# A nanobody against the helix and strand edge of CyaY

The surface covered by this nanobody consisted of one face of a helix, the acidic loop that followed it, and the edge of a neighbouring strand. Hydrophobic side chains lay between helix and strand, bordered by polar side chains and exposed backbone groups. The target was the iron donor protein CyaY from a Rickettsiales bacterium.

Target sequence: MSSNFLDLANKTLNEIVILLSEFDDEKFEIDFIDNNLNIEFDNGKLFIISIHEPTSQLWLSSPISGAHHFHQVLKDDLSSWQSTRNKEINLFNIIKTEIKKEINEP

Starting nanobody sequence: QVQLVQSGGGLVQAGGSLRLSCAASVRISHLYSMGWYRQAPGKQRELVADISRDGSTNYADSGKGRFTISRDNAKNTVYLQMNRLKPEDTAVYYCHAKLLVMPTEGAWGQGTQVTVSS

Predicted complex (target, then binder):
Amino acid sequence: MSSNFLDLANKTLNEIVILLSEFDDEKFEIDFIDNNLNIEFDNGKLFIISIHEPTSQLWLSSPISGAHHFHQVLKDDLSSWQSTRNKEINLFNIIKTEIKKEINEP
Amino acid sequence: QVQLVQSGGGLVQAGGSLRLSCAASVRISHLYSMGWYRQAPGKQRELVADISRDGSTNYADSGKGRFTISRDNAKNTVYLQMNRLKPEDTAVYYCHAKLLVMPTEGAWGQGTQVTVSS
């Protein structure tokens, strides 16, 4: 159901926002505009997580690892967003790893 | 989950002042807005003031000119300075935060009693 997808996608993006508060330095700013969660670092690097309704996916544009498309493996499980191209890549894990790396590489 | 912890409040004489504080468990710059509501006995909870991410403030008529909402992003804290308090300001005051992605969702603080005696 597309309405169920949007609800889960929005909740997932809020969980990512909460995750981003775990980092101990204000080296980035976030904004949510037009279904895009933007994470912009002081050096101009930009992570974008987009809600892509036509495919029921969350899309990540990473300045480190490029483009990723995520689909939900378990319905209604916010933690089950998995890359369509590599089953070992989980949305929350890649965000945590790459944001931490960017903070540490001034 | 966003948690809000309130402090301040108490008993004050009419004409006095109080400052309420609300500390968030996340960066408040990552929230859509924060604000204060109050609920007097027998009345519905009503907006007192809110402050948006960009610093824009909004005040209900009942406290306009007497109440000031402010924030300290470094401390993840929002304040309500209440001056020239009146007995009709007696209520339980609640801090509220709206989430960035789903602003219709939010978190509430535990509430603090403000009592203004004549």

Residues are numbered sequentially along each chain, without an antibody numbering scheme. All structures and effects described here came from computation, and none was measured in an experiment.

All three binding loops of the starting nanobody met the target. In CDR1, Val26 and Arg27 lay against target Ser21, while His30 reached target Leu20, Phe28 and Ile30. In CDR2, Arg53 met the target strand at Ile30 and Asp31. In CDR3, Leu99 to Met102 covered the target helix around Asn10 and Asn14 and extended to target Ile30 and Phe32.

Each trial made substitutions in the best design so far and was compared with it.

## The CDR3 flank and the central contacts

In trial 1, changing threonine 104 to serine left predicted binding about the same. Neither side chain made a lasting contact with the target from this CDR3 position, so the lost methyl group probably had little to contribute. Threonine was retained.

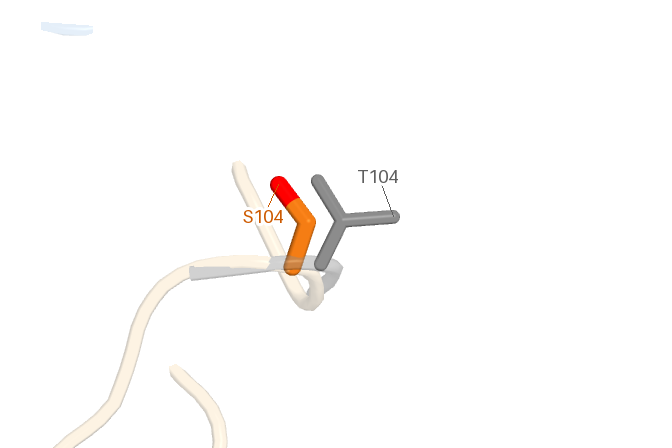
Threonine 104 to serine is shown with the old side chain gray and the new one orange; target residues, blue in other close-ups, are too distant to appear. Only one of the repeated predictions is pictured each time, with dashes for its possible hydrogen bonds; the discussion ignores those that don't recur across predictions.

Trial 2 combined histidine 30 to glutamine, arginine 53 to lysine and leucine 99 to isoleucine, and was predicted to weaken binding. Gln30 formed hydrogen bonds to the target strand backbone but gave up histidine's packing against target Leu20 and Phe28 and its hydrogen bond to Ser21. Lys53 added a salt bridge to target Glu29, and Ile99 added contacts with target Val17 and Ile18. Lost packing at position 30 may have outweighed these gains, although the three effects could not be separated.

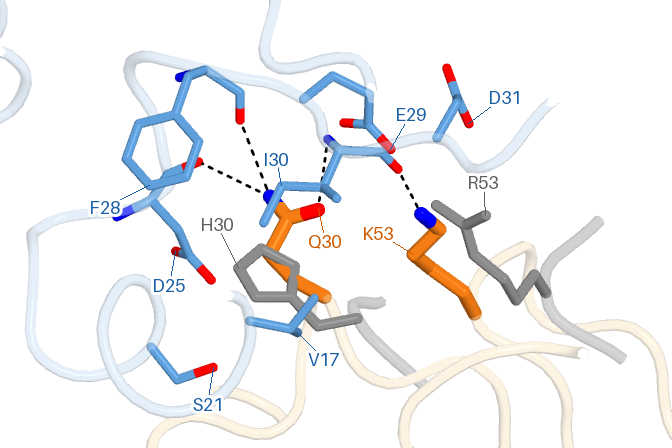
Histidine 30 to glutamine and arginine 53 to lysine are shown with target Ser21, Phe28, Glu29, Ile30 and Asp31.

Trial 3, histidine 30 to phenylalanine with leucine 99 to asparagine, gave a far poorer predicted binder. The original residues had touched the target's hydrophobic patch and Asn14, respectively. The variant could not be placed reliably on the target, so no new contacts were available to explain the loss.

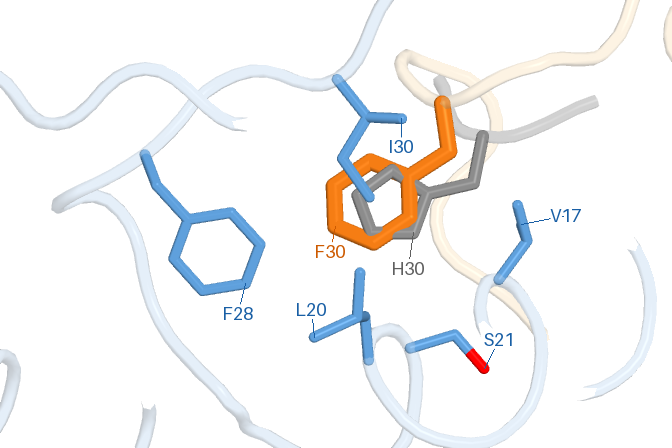
Histidine 30 to phenylalanine is shown among target Val17, Leu20, Ser21, Phe28 and Ile30.

In trial 4, arginine 27 to serine and leucine 99 to proline were expected to reduce affinity. Ser27 kept the backbone hydrogen bond to target Ser21 but no longer reached Phe23 and Asp25 in the target loop. Pro99 only grazed target Asn14, and binder His30 lost its hydrogen bond to target Ser21. Shorter reach at both sites was a plausible cause, and proline may also have constrained the CDR3 backbone.

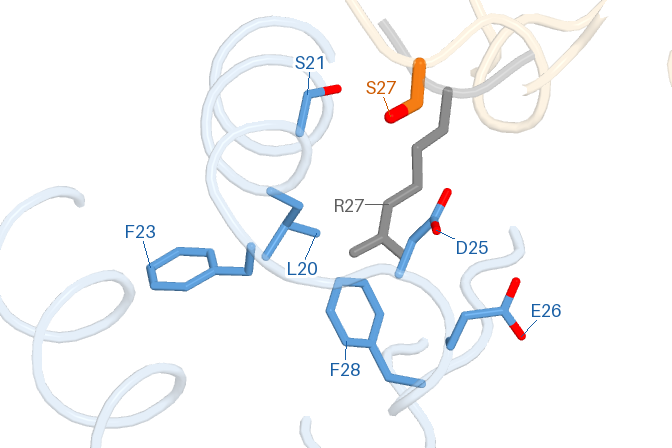
Arginine 27 to serine is shown beside target Ser21, Phe23, Asp25 and Glu26.

Trial 5 changed leucine 99 to arginine and leucine 100 to valine, and was predicted to impair binding severely. The leucines had rested against target Asn14, Ile30 and Phe32, and the variant yielded no dependable model of the complex. A charge beside the helix or a shorter side chain against the strand could each have been disruptive. The starting nanobody remained the best design so far.

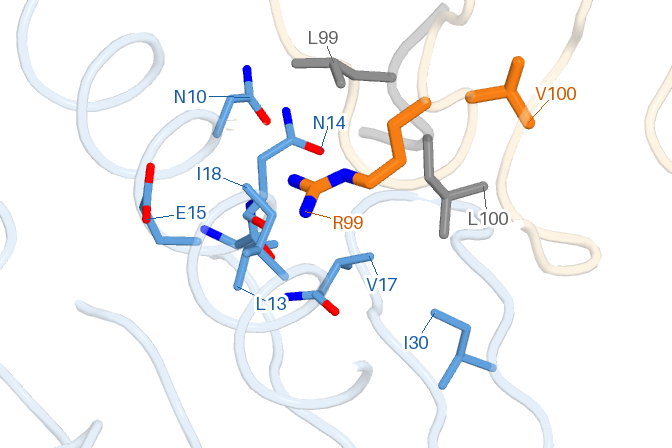
Leucine 99 to arginine and leucine 100 to valine are superimposed on the earlier design's pose, near target Asn14, Val17, Ile18 and Ile30.

## The strand edge and the helix face

In trial 6, arginine 53 to lysine alone was predicted to improve binding. Lysine preserved the hydrogen bond to the backbone of target Ile30 but lost the salt bridge to Asp31, so local contacts did not explain the gain. CDR1 also settled differently, with Arg27 now bonding to the backbone of target Phe28, which may have contributed. Lys53 was carried forward. Its effect here suggested that the loss in trial 2 had involved the accompanying substitutions.

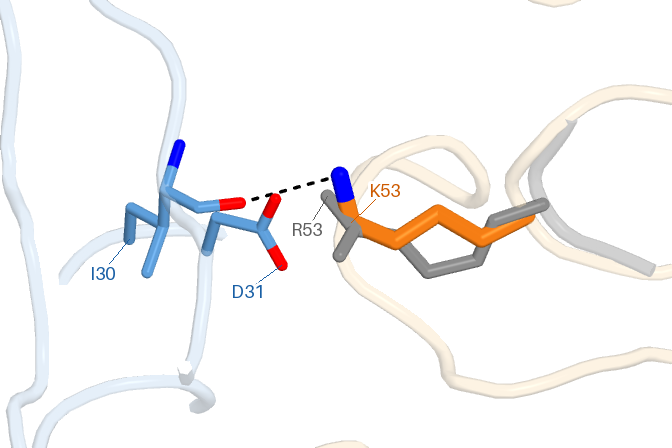
Arginine 53 to lysine is shown next to target Ile30 and Asp31.

Trial 7, valine 26 to glutamate with leucine 99 to serine, was expected to hurt binding. Residue 26 moved its contact from target Ser21 to Ile18, while the binder's framework residue Val2 lost its own contact with Ile18. Ser99 scarcely reached target Asn14, and binder Arg27 lost hydrogen bonds to the target backbone. Polar side chains may have been a poor match for this partly hydrophobic helix face.

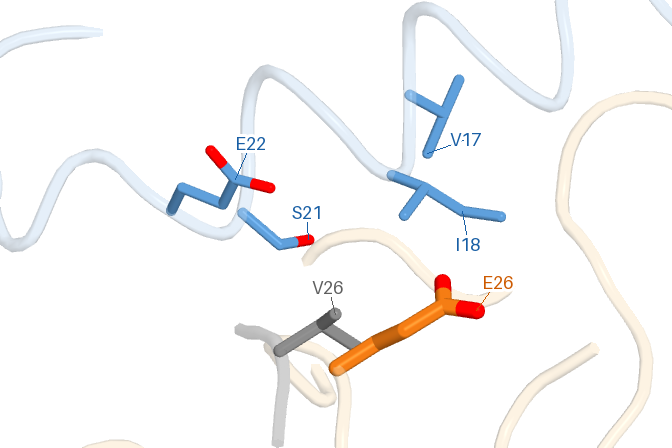
Valine 26 to glutamate is shown with target Val17, Ile18, Ser21 and Glu22.

Trial 8 paired valine 26 to glutamate with leucine 100 to phenylalanine, and was expected to reduce affinity greatly. No reliable bound arrangement emerged. Leu100 had fitted among target Val17, Ile30, Asp31 and Phe32, where a rigid ring may have been too bulky, although Glu26 could have shared responsibility.

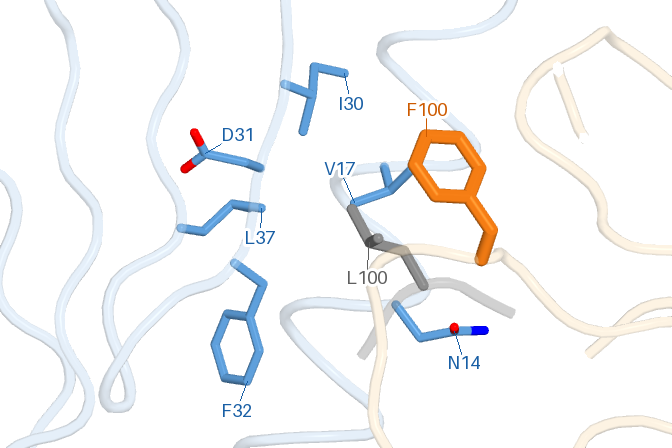
Leucine 100 to phenylalanine is shown among target Val17, Ile30, Asp31, Phe32 and Leu37.

In trial 9, histidine 30 to phenylalanine alone left predicted binding essentially unchanged. Histidine had formed hydrogen bonds to target Ser21, Glu29 and the Ile30 backbone. Phenylalanine made none of these but lay against target Val17, Leu20, Ser21, Phe28 and Ile30. Wider hydrophobic contact apparently balanced the lost bonds, and histidine was retained. This tolerance cast suspicion on Asn99 in trial 3, although that trial had a different residue at position 53.

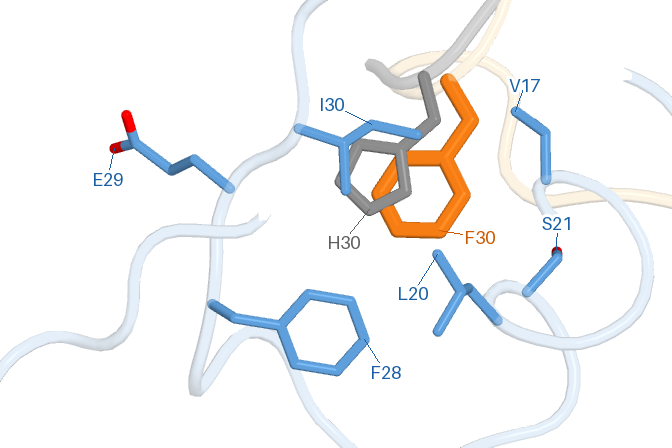
Histidine 30 to phenylalanine is shown with target Val17, Leu20, Ser21, Phe28, Glu29 and Ile30.

Trial 10, leucine 99 to arginine with leucine 100 to tyrosine, produced a much poorer predicted binder. Its position on the target was too uncertain for contacts to be assigned. Smaller and larger replacements for Leu100 had now accompanied large losses, consistent with a close fit between helix and strand, but none had been made alone.

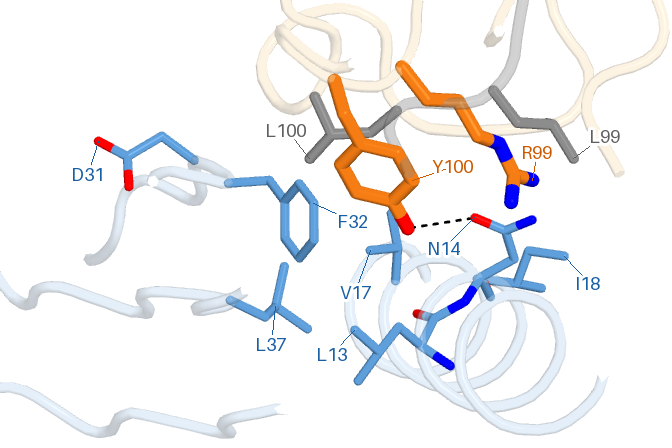
Leucine 99 to arginine and leucine 100 to tyrosine are shown near target Asn14, Val17, Ile18 and Phe32.

## The helix end and the acidic loop

Trial 11 changed valine 26 to leucine, arginine 27 to tyrosine and leucine 99 to isoleucine, and was predicted to weaken binding. Leu26 and Ile99 both gained contact with target Ile18. Tyr27 lay along target residues Ser21 to Asp25, but lacked arginine's salt bridge to target Glu29 and its bonds to the backbone of Asp25 and Phe28. Binder His30 also lost hydrogen bonds. The added packing, and a new bond from binder Ser29 to target Asp25, apparently did not compensate.

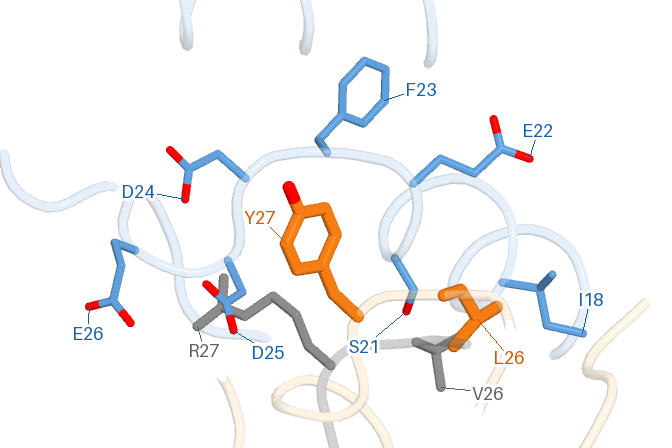
Valine 26 to leucine and arginine 27 to tyrosine are shown beside target Ile18 and Ser21 through Glu26.

In trial 12, valine 26 to isoleucine, tyrosine 32 to arginine and methionine 102 to glycine were expected to enhance affinity. The contacts offered little explanation. Ile26 touched target Ser21 as valine had, binder residue 32 made no persistent contact in either form, and Gly102 largely gave up methionine's contacts with target Asn10 and Lys11. Added positive charge near an acidic target, or greater freedom in CDR3, might have mattered. All three substitutions were carried forward as a group.

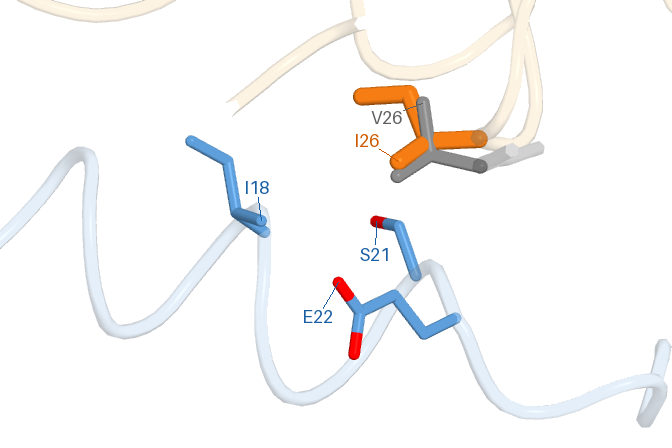
Valine 26 to isoleucine is shown with target Ile18, Ser21 and Glu22.

Trial 13, serine 29 to phenylalanine with leucine 99 to isoleucine, was predicted to impair binding sharply. Ser29 had only brushed target Glu29 and Ile30, and Leu99 had rested against target Asn14. The variant could not be modelled in a trustworthy position, which left the cause unresolved.

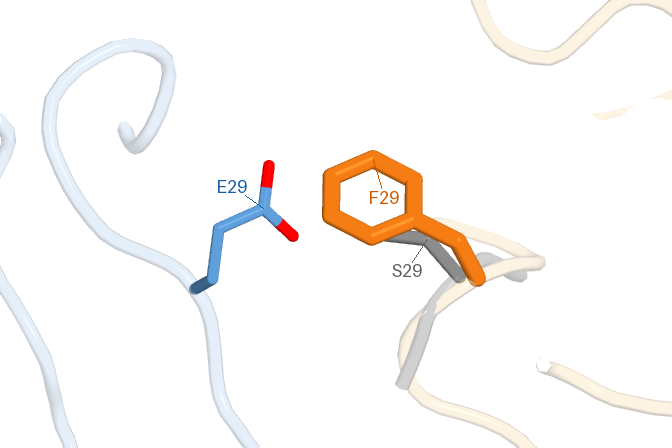
Serine 29 to phenylalanine is shown beside target Glu29.

Trial 14 combined isoleucine 26 to threonine, serine 29 to tyrosine and lysine 53 to histidine, and gave a poorer predicted binder. Tyr29 gained a hydrogen bond to target Asp25, but Thr26 hardly met target Ser21, and His53 lacked lysine's bond to the target Ile30 backbone. Binder Arg27 gained a bond to target Ser21 while losing those to Asp25, Phe28 and Glu29. A looser hold on the loop and strand was a likely explanation.

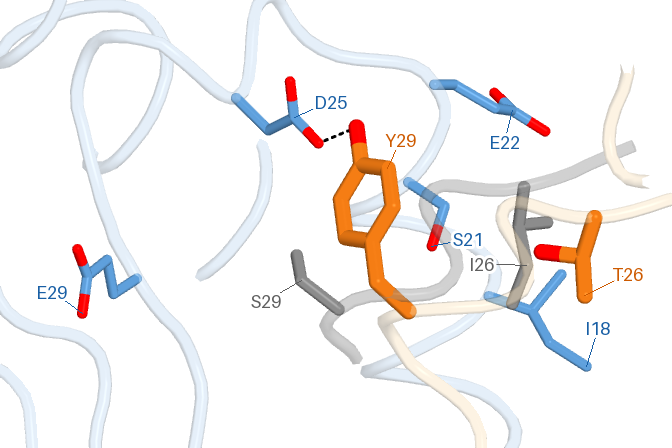
Isoleucine 26 to threonine and serine 29 to tyrosine are shown with target Ile18, Ser21, Asp25 and Glu29.

## The span from helix to strand

In trial 15, isoleucine 26 to leucine and lysine 53 to leucine were expected to hurt binding greatly. Leu26 touched target Ile18 instead of Ser21, and binder Val2 lost its contact there. Leu53, whose side chain cannot donate a hydrogen bond, lost contact with the target strand altogether. Together with trial 14, this suggested a need for a long hydrogen bond donor at position 53, although position 26 had changed both times.

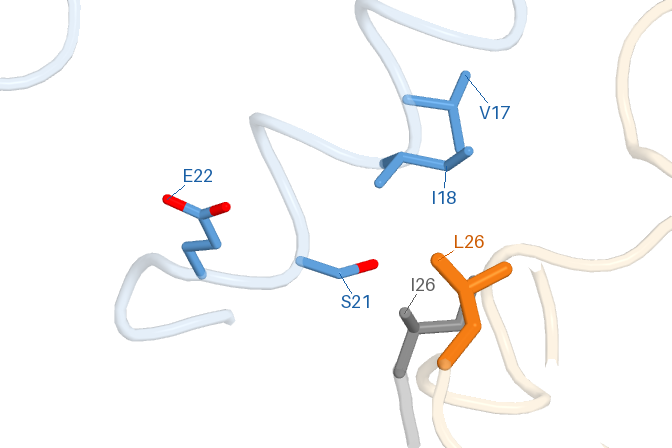
Isoleucine 26 to leucine is shown near target Val17, Ile18, Ser21 and Glu22.

Trial 16, histidine 30 to phenylalanine with leucine 99 to methionine, was predicted to strengthen binding. Phe30 again exchanged hydrogen bonds for hydrophobic contact that included target Val17 and Leu20. Met99 kept the contact with target Asn14 and extended to Ile18. Binder Arg27 lost its bonds to target Phe28 and Glu29 but gained one to the Phe23 backbone. Both substitutions were kept.

Since Phe30 alone had been neutral, Met99 or the pairing probably supplied the gain, though the design had changed since trial 9. Reaching target Ile18 was not sufficient, because Ile99 had done so in two poorer predicted binders. Methionine's flexible, unbranched chain may have fitted the helix more easily.

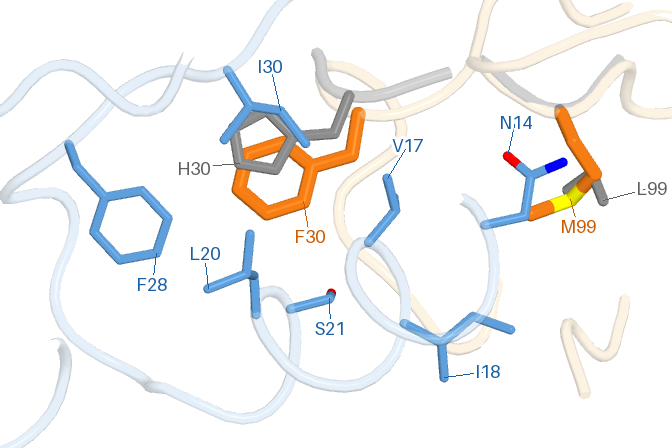
Histidine 30 to phenylalanine and leucine 99 to methionine are shown with target Asn14, Val17, Ile18, Leu20, Phe28 and Ile30.

## The whole interface

The best design overall carried Ile26, Phe30, Arg32, Lys53, Met99 and Gly102. It was a far better predicted binder than the starting nanobody, and its interface was modelled with confidence.

Final nanobody sequence: QVQLVQSGGGLVQAGGSLRLSCAASIRISFLRSMGWYRQAPGKQRELVADISKDGSTNYADSGKGRFTISRDNAKNTVYLQMNRLKPEDTAVYYCHAKMLVGPTEGAWGQGTQVTVSS

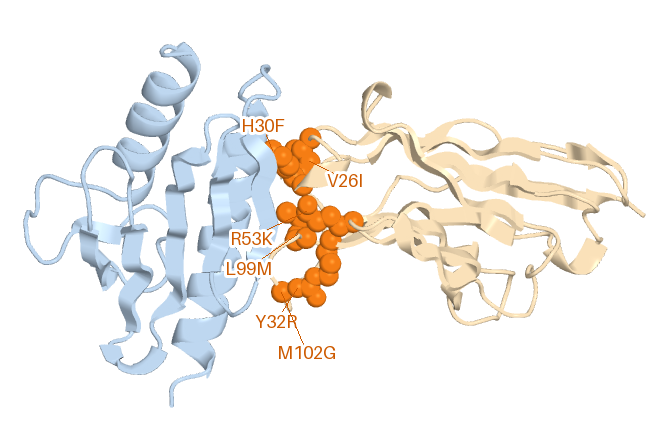
The final complex is shown with the target pale blue, the binder pale orange and the side chains that differ from the start as orange spheres.

The predictions favored a binder with a hydrophobic centre spanning the target's helix and strand. Leu100 lay against target Val17, Ile30 and Phe32, while Val101, which was never varied, covered target Leu13 and Phe32 and made a backbone hydrogen bond to Asn14. Position 30 suited a ring, either histidine or phenylalanine, and position 99 suited leucine or, alongside Phe30, methionine. At position 26, the β-branched hydrophobic residues valine and isoleucine sat well against target Ser21.

Around this centre, the predictions favored long, positively charged donors that reached the target backbone: arginine at position 27 for the acidic loop, and lysine in preference to arginine at position 53 for the strand edge.

They disfavored designs that replaced Leu100 or Arg27, put histidine or leucine at 53, or put glutamine at 30. The same held for glutamate, threonine or leucine at 26, an aromatic residue at 29, and a polar residue, proline or isoleucine at 99. These cautions all came from combined substitutions, so they apply less certainly to any single residue.